# Editing a minibinder against Rad50

The target is the DNA repair protein Rad50 from Arcobacteraceae.

Target sequence: MNAKIKQLKDILEDDALLELDETIKEVSKNIKTEDDKEELQYLKDLKKYFEEVLVAISKDELEVEQAEDILAVLNEMQLEDDI

Starting binder sequence: SPSLSPSSPGSEAALRLVRAAAEIIGQPPERLERELERFHRRFGPELAEEFAEELLEAAERAKELMGRRGRSSADAYLYVLIAGREFAEEVLRQ

Predicted complex (target, then binder):
């Protein structure tokens, strides 16, 4: 397995999906507006997308450059959240 | 004039659309250009403009979501990627 694809797999499984599940639960508790419903739908779609990326990795169907692009974006998200 | 690019007119329009989408969500254009290139290789130039239109529409919606707390340019990029993948899946189902 390519090192970037392995890195993406580990980040999705160990961090991103866990945080996303927690966020989905928090948003789901406080649905009051159409904006809240739209945010919840986006979070569910993102979870589905990450799961599909993991499936593509398991089938050896994800391109390394694609993994690099996703990793770069996830790293930008983490820097914004941590700092 | 025959001096236009050898790529199809649809491909040039698609490039313009994904560059506009990238600008809306504050992303380097190269990331969405690579997504367009991947789509173009699999599905051809005729669908590339339609794909790019989907990405632009998603970018406009993602921009609205960026106005809310907890949304960043990086989140907007992922929102646009989701739309692109869903469009590609719908094409494969047809």
């Amino acid at each position: 397995m390519n090192a970037k694809i392995k890195q993406l797999k580990d980040i999705l499984e160990d961090d991103a999906l866990l945080e996303l599940d927690e966020t989905i639960k928090e948003v789901s508790k406080n649905i009051k507006t159409e904006d809240d419903k739209e945010e919840l739908q986006y979070l569910k779609d993102l979870k589905k997308y990450f799961e599909e990326v993991l499936v593509a990795i398991s089938k050896d169907e994800l391109e390394v450059e694609q993994a690099e692009d996703i990793l770069a974006v996830l790293n930008e998200m983490q820097l914004e959240d941590d700092i | 004039s025959p001096s236009l690019s050898p790529s199809s007119p649809g491909s040039e329009a698609a490039l313009r659309l994904v560059r506009a989408a990238a600008e809306i969500i504050g992303q380097p254009p190269e990331r969405l250009e690579r997504e367009l290139e991947r789509f173009h290789r699999r599905f051809g130039p005729e669908l590339a403009e339609e794909f790019a239109e989907e990405l632009l529409e998603a970018a406009e919606r993602a921009k609205e979501l960026m106005g809310r707390r907890g949304r960043s340019s990086a989140d907007a990029y992922l929102y646009v990627l989701i739309a692109g993948r869903e469009f590609a899946e719908e094409v494969l189902r047809q």

All structures and changes in binding described here come from computation, not from experiment.

## Round 1: R31I

In helix 2 of the binder, R31 lies against target V73 and forms a salt bridge with target E76. With isoleucine in its place, predicted binding is essentially unchanged, and the starting design remains the running best.

I31 rests against target D69, while binder Q27 and A74 pick up contacts with target E76. These gains may offset the loss of the arginine's bridge and of some contacts elsewhere.

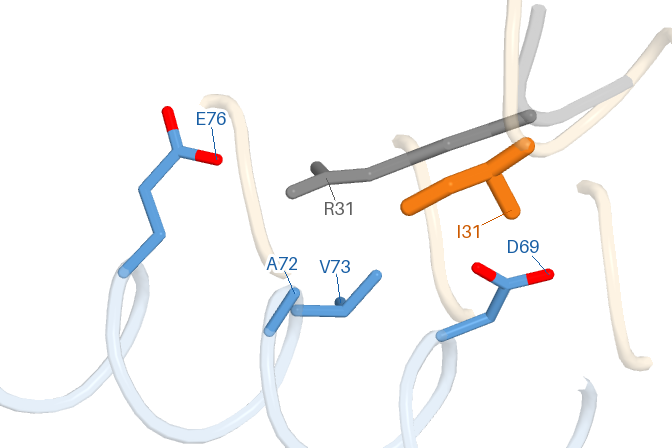
R31I beside target D69, A72, V73 and E76, with the old side chain gray, the new one orange and the target's residues blue. The close-ups each come from a single predicted structure, whose polar contacts are dashed; the text goes by what most predictions agree on, which may be fewer bonds.

## Round 2: A74W

Binder A74, a small helix 4 residue touching target V73 and M77, becomes tryptophan. The edit is predicted to impair binding and is dropped.

The ring reaches target A72, V73 and E76 but gives up M77, and binder R31 loses its hold on target V73 and E76. A side chain this bulky probably makes its contacts by crowding out a neighbor.

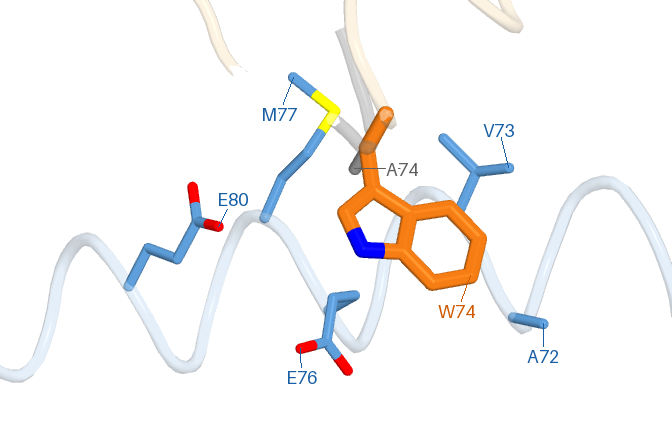
A74W with target A72, V73, E76, M77 and E80.

## Round 3: R61W

Tryptophan next replaces binder R61, which reaches from helix 3 to form a salt bridge with target E38. This is predicted to be tolerated, and the running best stays as it is.

W61 makes no lasting contact with the target, while a bridge appears between binder E89 and target K48. Either the original bridge contributes little or the new one compensates for it.

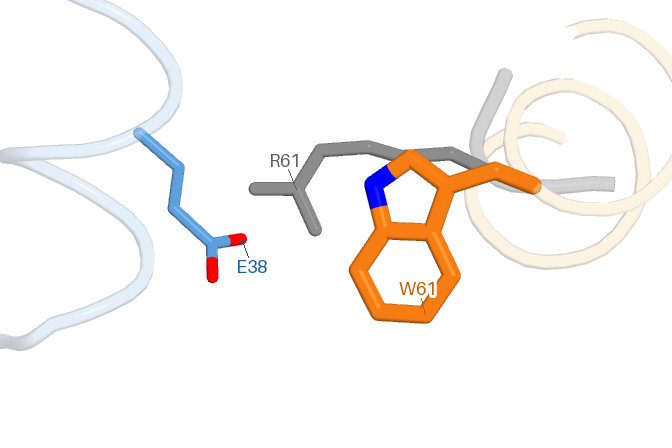
R61W shown with target E38.

## Round 4: R71P

R71, in the binder loop leading into helix 4, leans against target Y42. Changing it to proline is computed to be unfavorable, so arginine stays.

P71 has no persistent partner on the target, although binder D75 gains a hydrogen bond to target Y42. Proline removes a positive charge facing an acidic target and restricts the backbone, and either could account for the result.

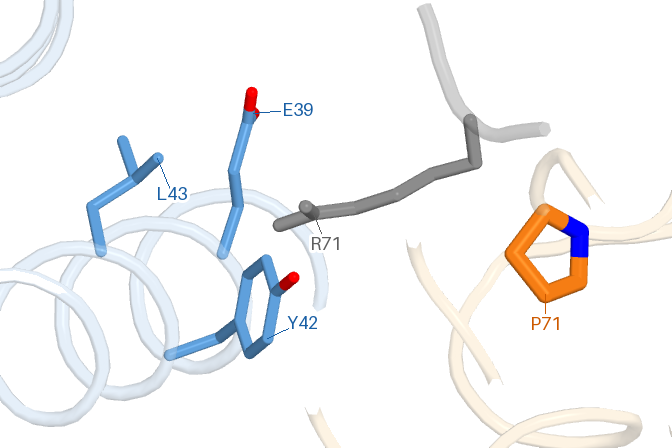
R71P with target E39, Y42 and L43.

## Round 5: R31D

Binder R31, the partner of target V73 and E76, now becomes aspartate. The variant comes out behind the running best in the prediction and is set aside.

D31 places a negative charge near target D69. Isoleucine also gives up the bridge to target E76, with similar shifts elsewhere and no predicted penalty, so repulsion is a likelier cause than the missing bridge alone.

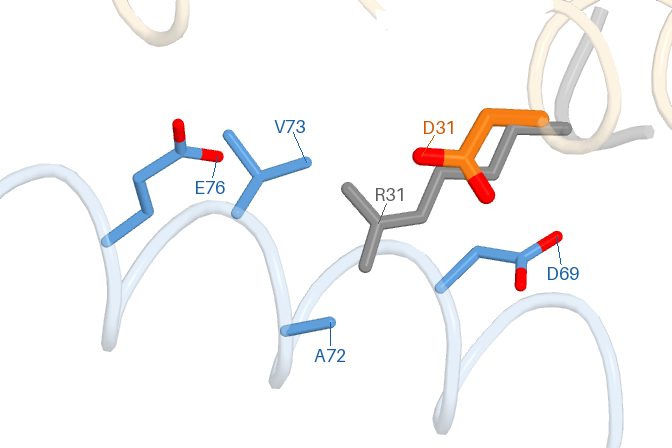
R31D alongside target D69, A72, V73 and E76.

## Round 6: I82N

On helix 4, binder I82 nestles among target Y42, D45, L46 and Y49. Substituting asparagine, which is similar in size but polar, is predicted to be damaging, and isoleucine is retained.

N82 hydrogen-bonds to the backbone of target D45 and still touches Y49, but no longer meets Y42 or L46. The bridges from binder R61 and R85 also disappear. A new hydrogen bond apparently cannot repay the loss of nonpolar contact here.

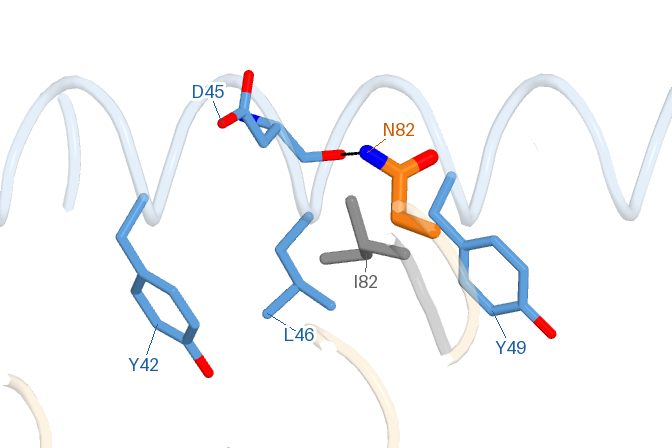
I82N among target Y42, D45, L46 and Y49.

## Round 7: L78I

Binder L78, a turn earlier on helix 4, contacts target L46, V73 and M77. When it is exchanged for its isomer isoleucine, predicted binding is reduced, and the edit is not kept.

I78 still meets target L46 and V73 but trades M77 for Y49, and binder I82 loses touch with target Y42. Both side chains are hydrophobic, so shape is the likely issue: isoleucine branches closer to the backbone and fills the space differently.

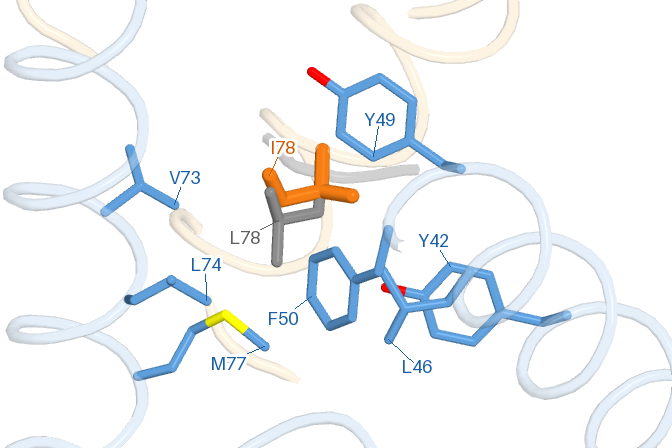
L78I with target residues including L46, Y49, V73 and M77.

## Round 8: R34Q

In helix 2, binder R34 runs alongside target E65 and forms a salt bridge with target D69. Glutamine at this position is predicted to impair binding, leaving the starting design as the running best.

Q34 only grazes target E65, and the bridge is gone, along with some contacts elsewhere. This acidic patch seems to reward the reach and positive charge of arginine.

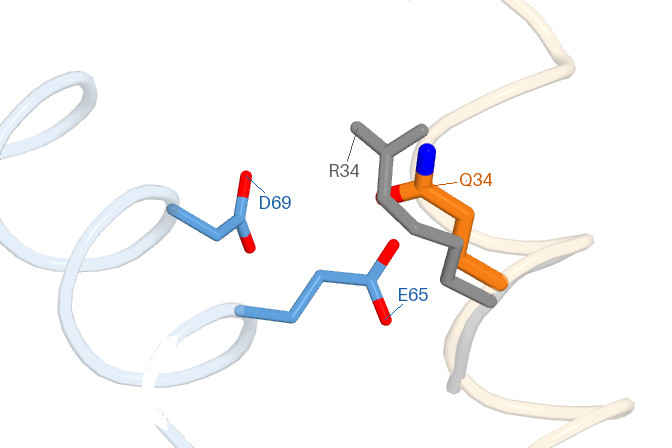
R34Q next to target E65 and D69.

## Round 9: Y77M

Binder Y77, which sits on helix 4 against target V73, becomes methionine. Predicted binding is improved, and this variant becomes the running best.

The binder's new M77 keeps the contact with target V73. Binder A74 now touches target E76, while binder D75 loses a backbone hydrogen bond with target Y42. These contacts do not clearly explain the gain, though a flexible nonpolar chain may settle against valine more easily than a rigid ring does.

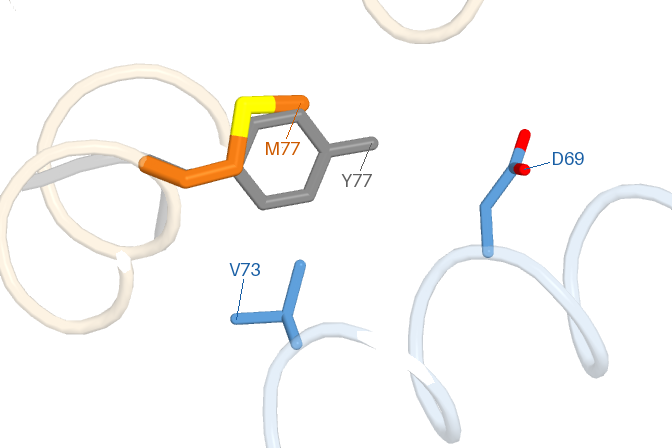
Y77M with target D69 and V73.

## Round 10: R31I

With Y77M in place, binder R31 still touches target V73 and bridges to target E76, and it is again changed to isoleucine. The edit is computed to be favorable, so the running best now carries Y77M and R31I.

I31 lies against target D69, just as in round 1, where the same edit is predicted to be neutral. Its own contact therefore does not explain the difference. The backgrounds differ only at binder position 77, which suggests that methionine there lets isoleucine fit better.

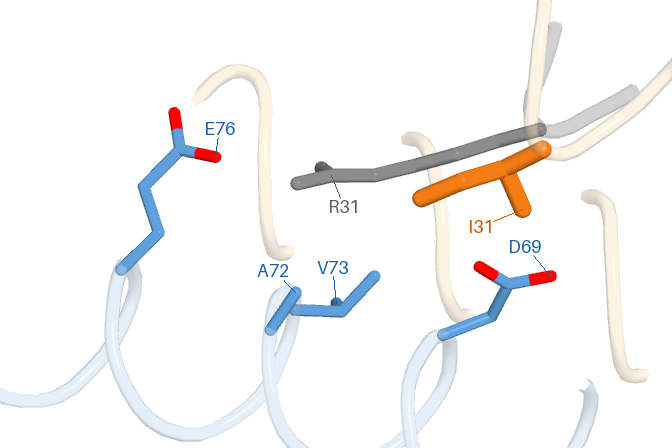
R31I near target D69, A72, V73 and E76.

## Round 11: L78E

Glutamate replaces binder L78 amid target L46, V73 and M77. In the prediction this variant comes out behind, and leucine stays.

E78 touches target L46, Y49 and M77 but not V73. Holding a carboxylate among these largely nonpolar side chains probably costs it favorable contact with water. Together with L78I, this suggests that the site selects for both shape and hydrophobicity.

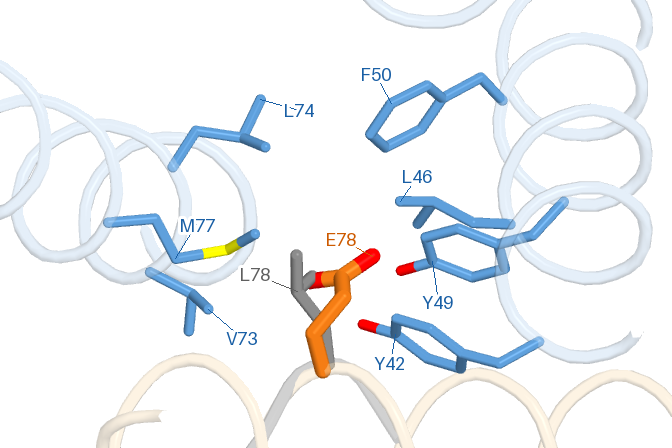
L78E with target residues including L46, Y49, V73 and M77.

## Round 12: R69L

Binder R69, in helix 3, forms salt bridges with target D36 and E39, lies against E39 and hydrogen-bonds to the backbone of target D35. Replacing it with leucine is predicted to be advantageous, and R69L joins Y77M and R31I in the running best.

L69 rests on target D35 and E39. Binder L65 now meets target E38, binder M66 meets target Y42, and binder D75 gains a hydrogen bond to that tyrosine. Helix 3 plausibly seats more snugly, outweighing salt bridges that are often worth little when exposed to water.

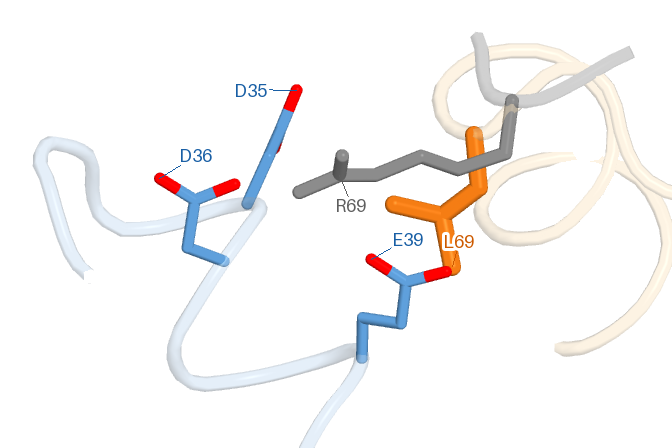
R69L beside target D35, D36 and E39.

## Round 13: E86S

Binder E86, on helix 4, sits near the similarly charged target D45. Serine here leaves predicted binding about the same, and the edit is not carried forward.

S86 has no stable target contact, and binder E89 forms a bridge with target K48. The repulsion being removed may be weak to begin with, perhaps because water screens it.

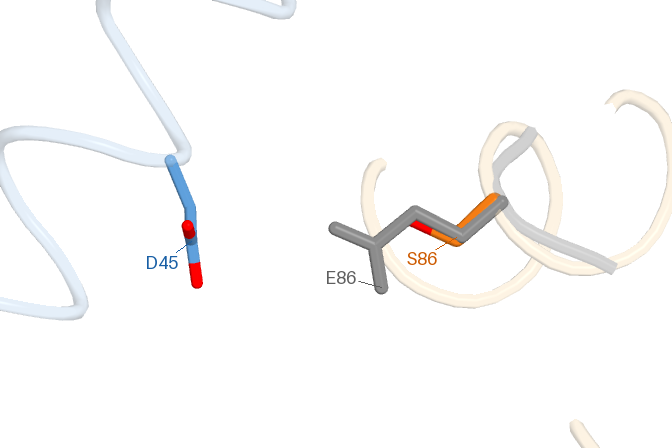
E86S shown with target D45.

## Round 14: I31R

Binder I31, in contact with target D69, is returned to arginine in a design that now includes R69L. The reversal is predicted to be tolerated, and the running best keeps isoleucine.

R31 touches target D69 and V73 and restores the bridge to E76, while binder S73 loses its hydrogen bond to that glutamate. The exchange may roughly balance. Isoleucine's predicted advantage in round 10 thus seems to depend on the surrounding sequence.

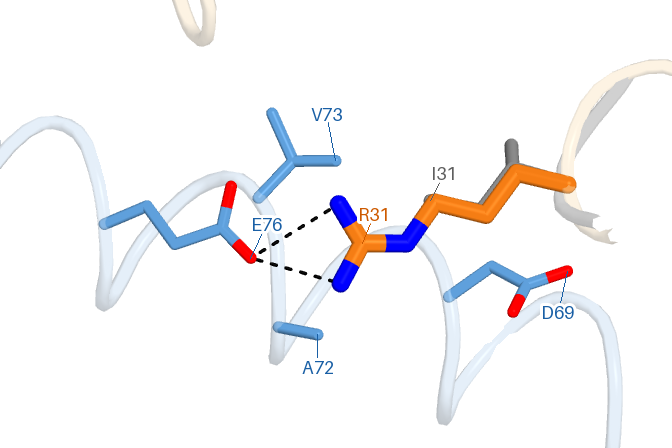
I31R with target D69, A72, V73 and E76.

## Round 15: R85H

From helix 4, binder R85 lies across target Y49 and E52 and forms a salt bridge with the latter. A histidine variant comes out level in the prediction, so the running best stands.

H85 touches the same target residues and replaces the bridge with a hydrogen bond. Covering the tyrosine while offering the glutamate a polar partner may matter more than a full positive charge.

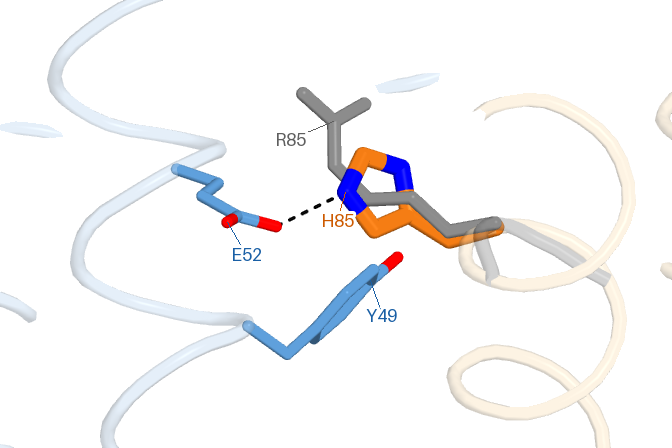
R85H beside target Y49 and E52.

## Round 16: L81K

Binder L81, another helix 4 neighbor of target Y49, becomes lysine. Predicted binding is effectively unchanged, and leucine is retained.

K81 still touches target Y49, although binder M77 parts from target V73 and binder I82 from target Y42. Lysine's hydrocarbon stem can probably stand in for leucine while its charged tip stays in water.

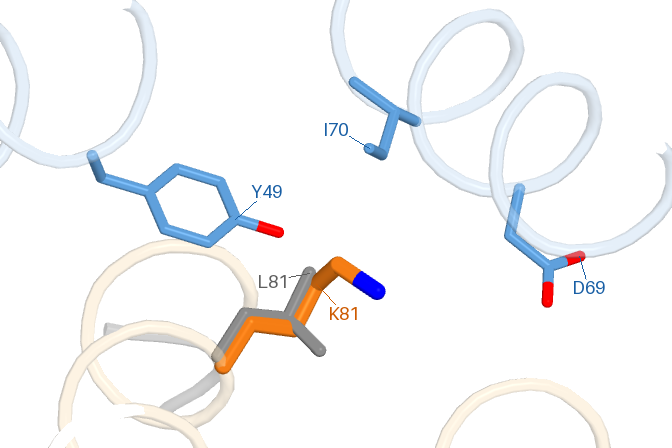
L81K with target Y49, D69 and I70.

## The resulting design

The best design overall is the one from round 12, carrying R31I, R69L and Y77M. It comes out far ahead of the starting design in the prediction, and its interface is modelled with confidence.

Final binder sequence: SPSLSPSSPGSEAALRLVRAAAEIIGQPPEILERELERFHRRFGPELAEEFAEELLEAAERAKELMGRLGRSSADAMLYVLIAGREFAEEVLRQ

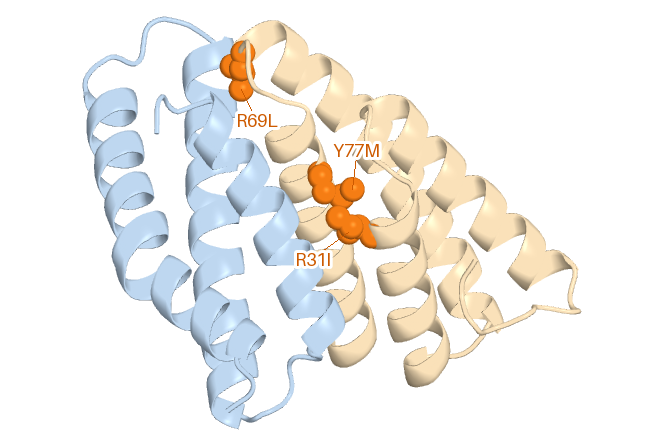
The whole final complex, with the target pale blue, the binder pale orange and the side chains changed by R31I, R69L and Y77M as orange spheres.

## What this target wants from a binder

The predictions favor a well-fitted nonpolar face on helix 4, set against target Y42, L46, Y49, V73 and M77. On the binder, that means leucine at 78, isoleucine at 82, a small residue at 74 and methionine over tyrosine at 77. Binder positions 81 and 85 are more permissive, accepting lysine and histidine respectively while keeping contact with target Y49.

Around this center the target is acidic, but positive charge is favored only in places. Arginine is preferred over the alternatives tried at binder 34 and 71, which bridge to target D69 and E39 in the final model. Binder R38, R41 and R68 also form bridges, though their worth is untested. At binder 69, leucine is favored over arginine, while position 31 accepts either isoleucine or arginine, and the charges at 61 and 86 appear dispensable.

In the binder, the predictions argue against acidic side chains at 31 or 78, branching near the backbone at 78, a polar residue at 82, a bulky ring at 74 and proline at loop position 71.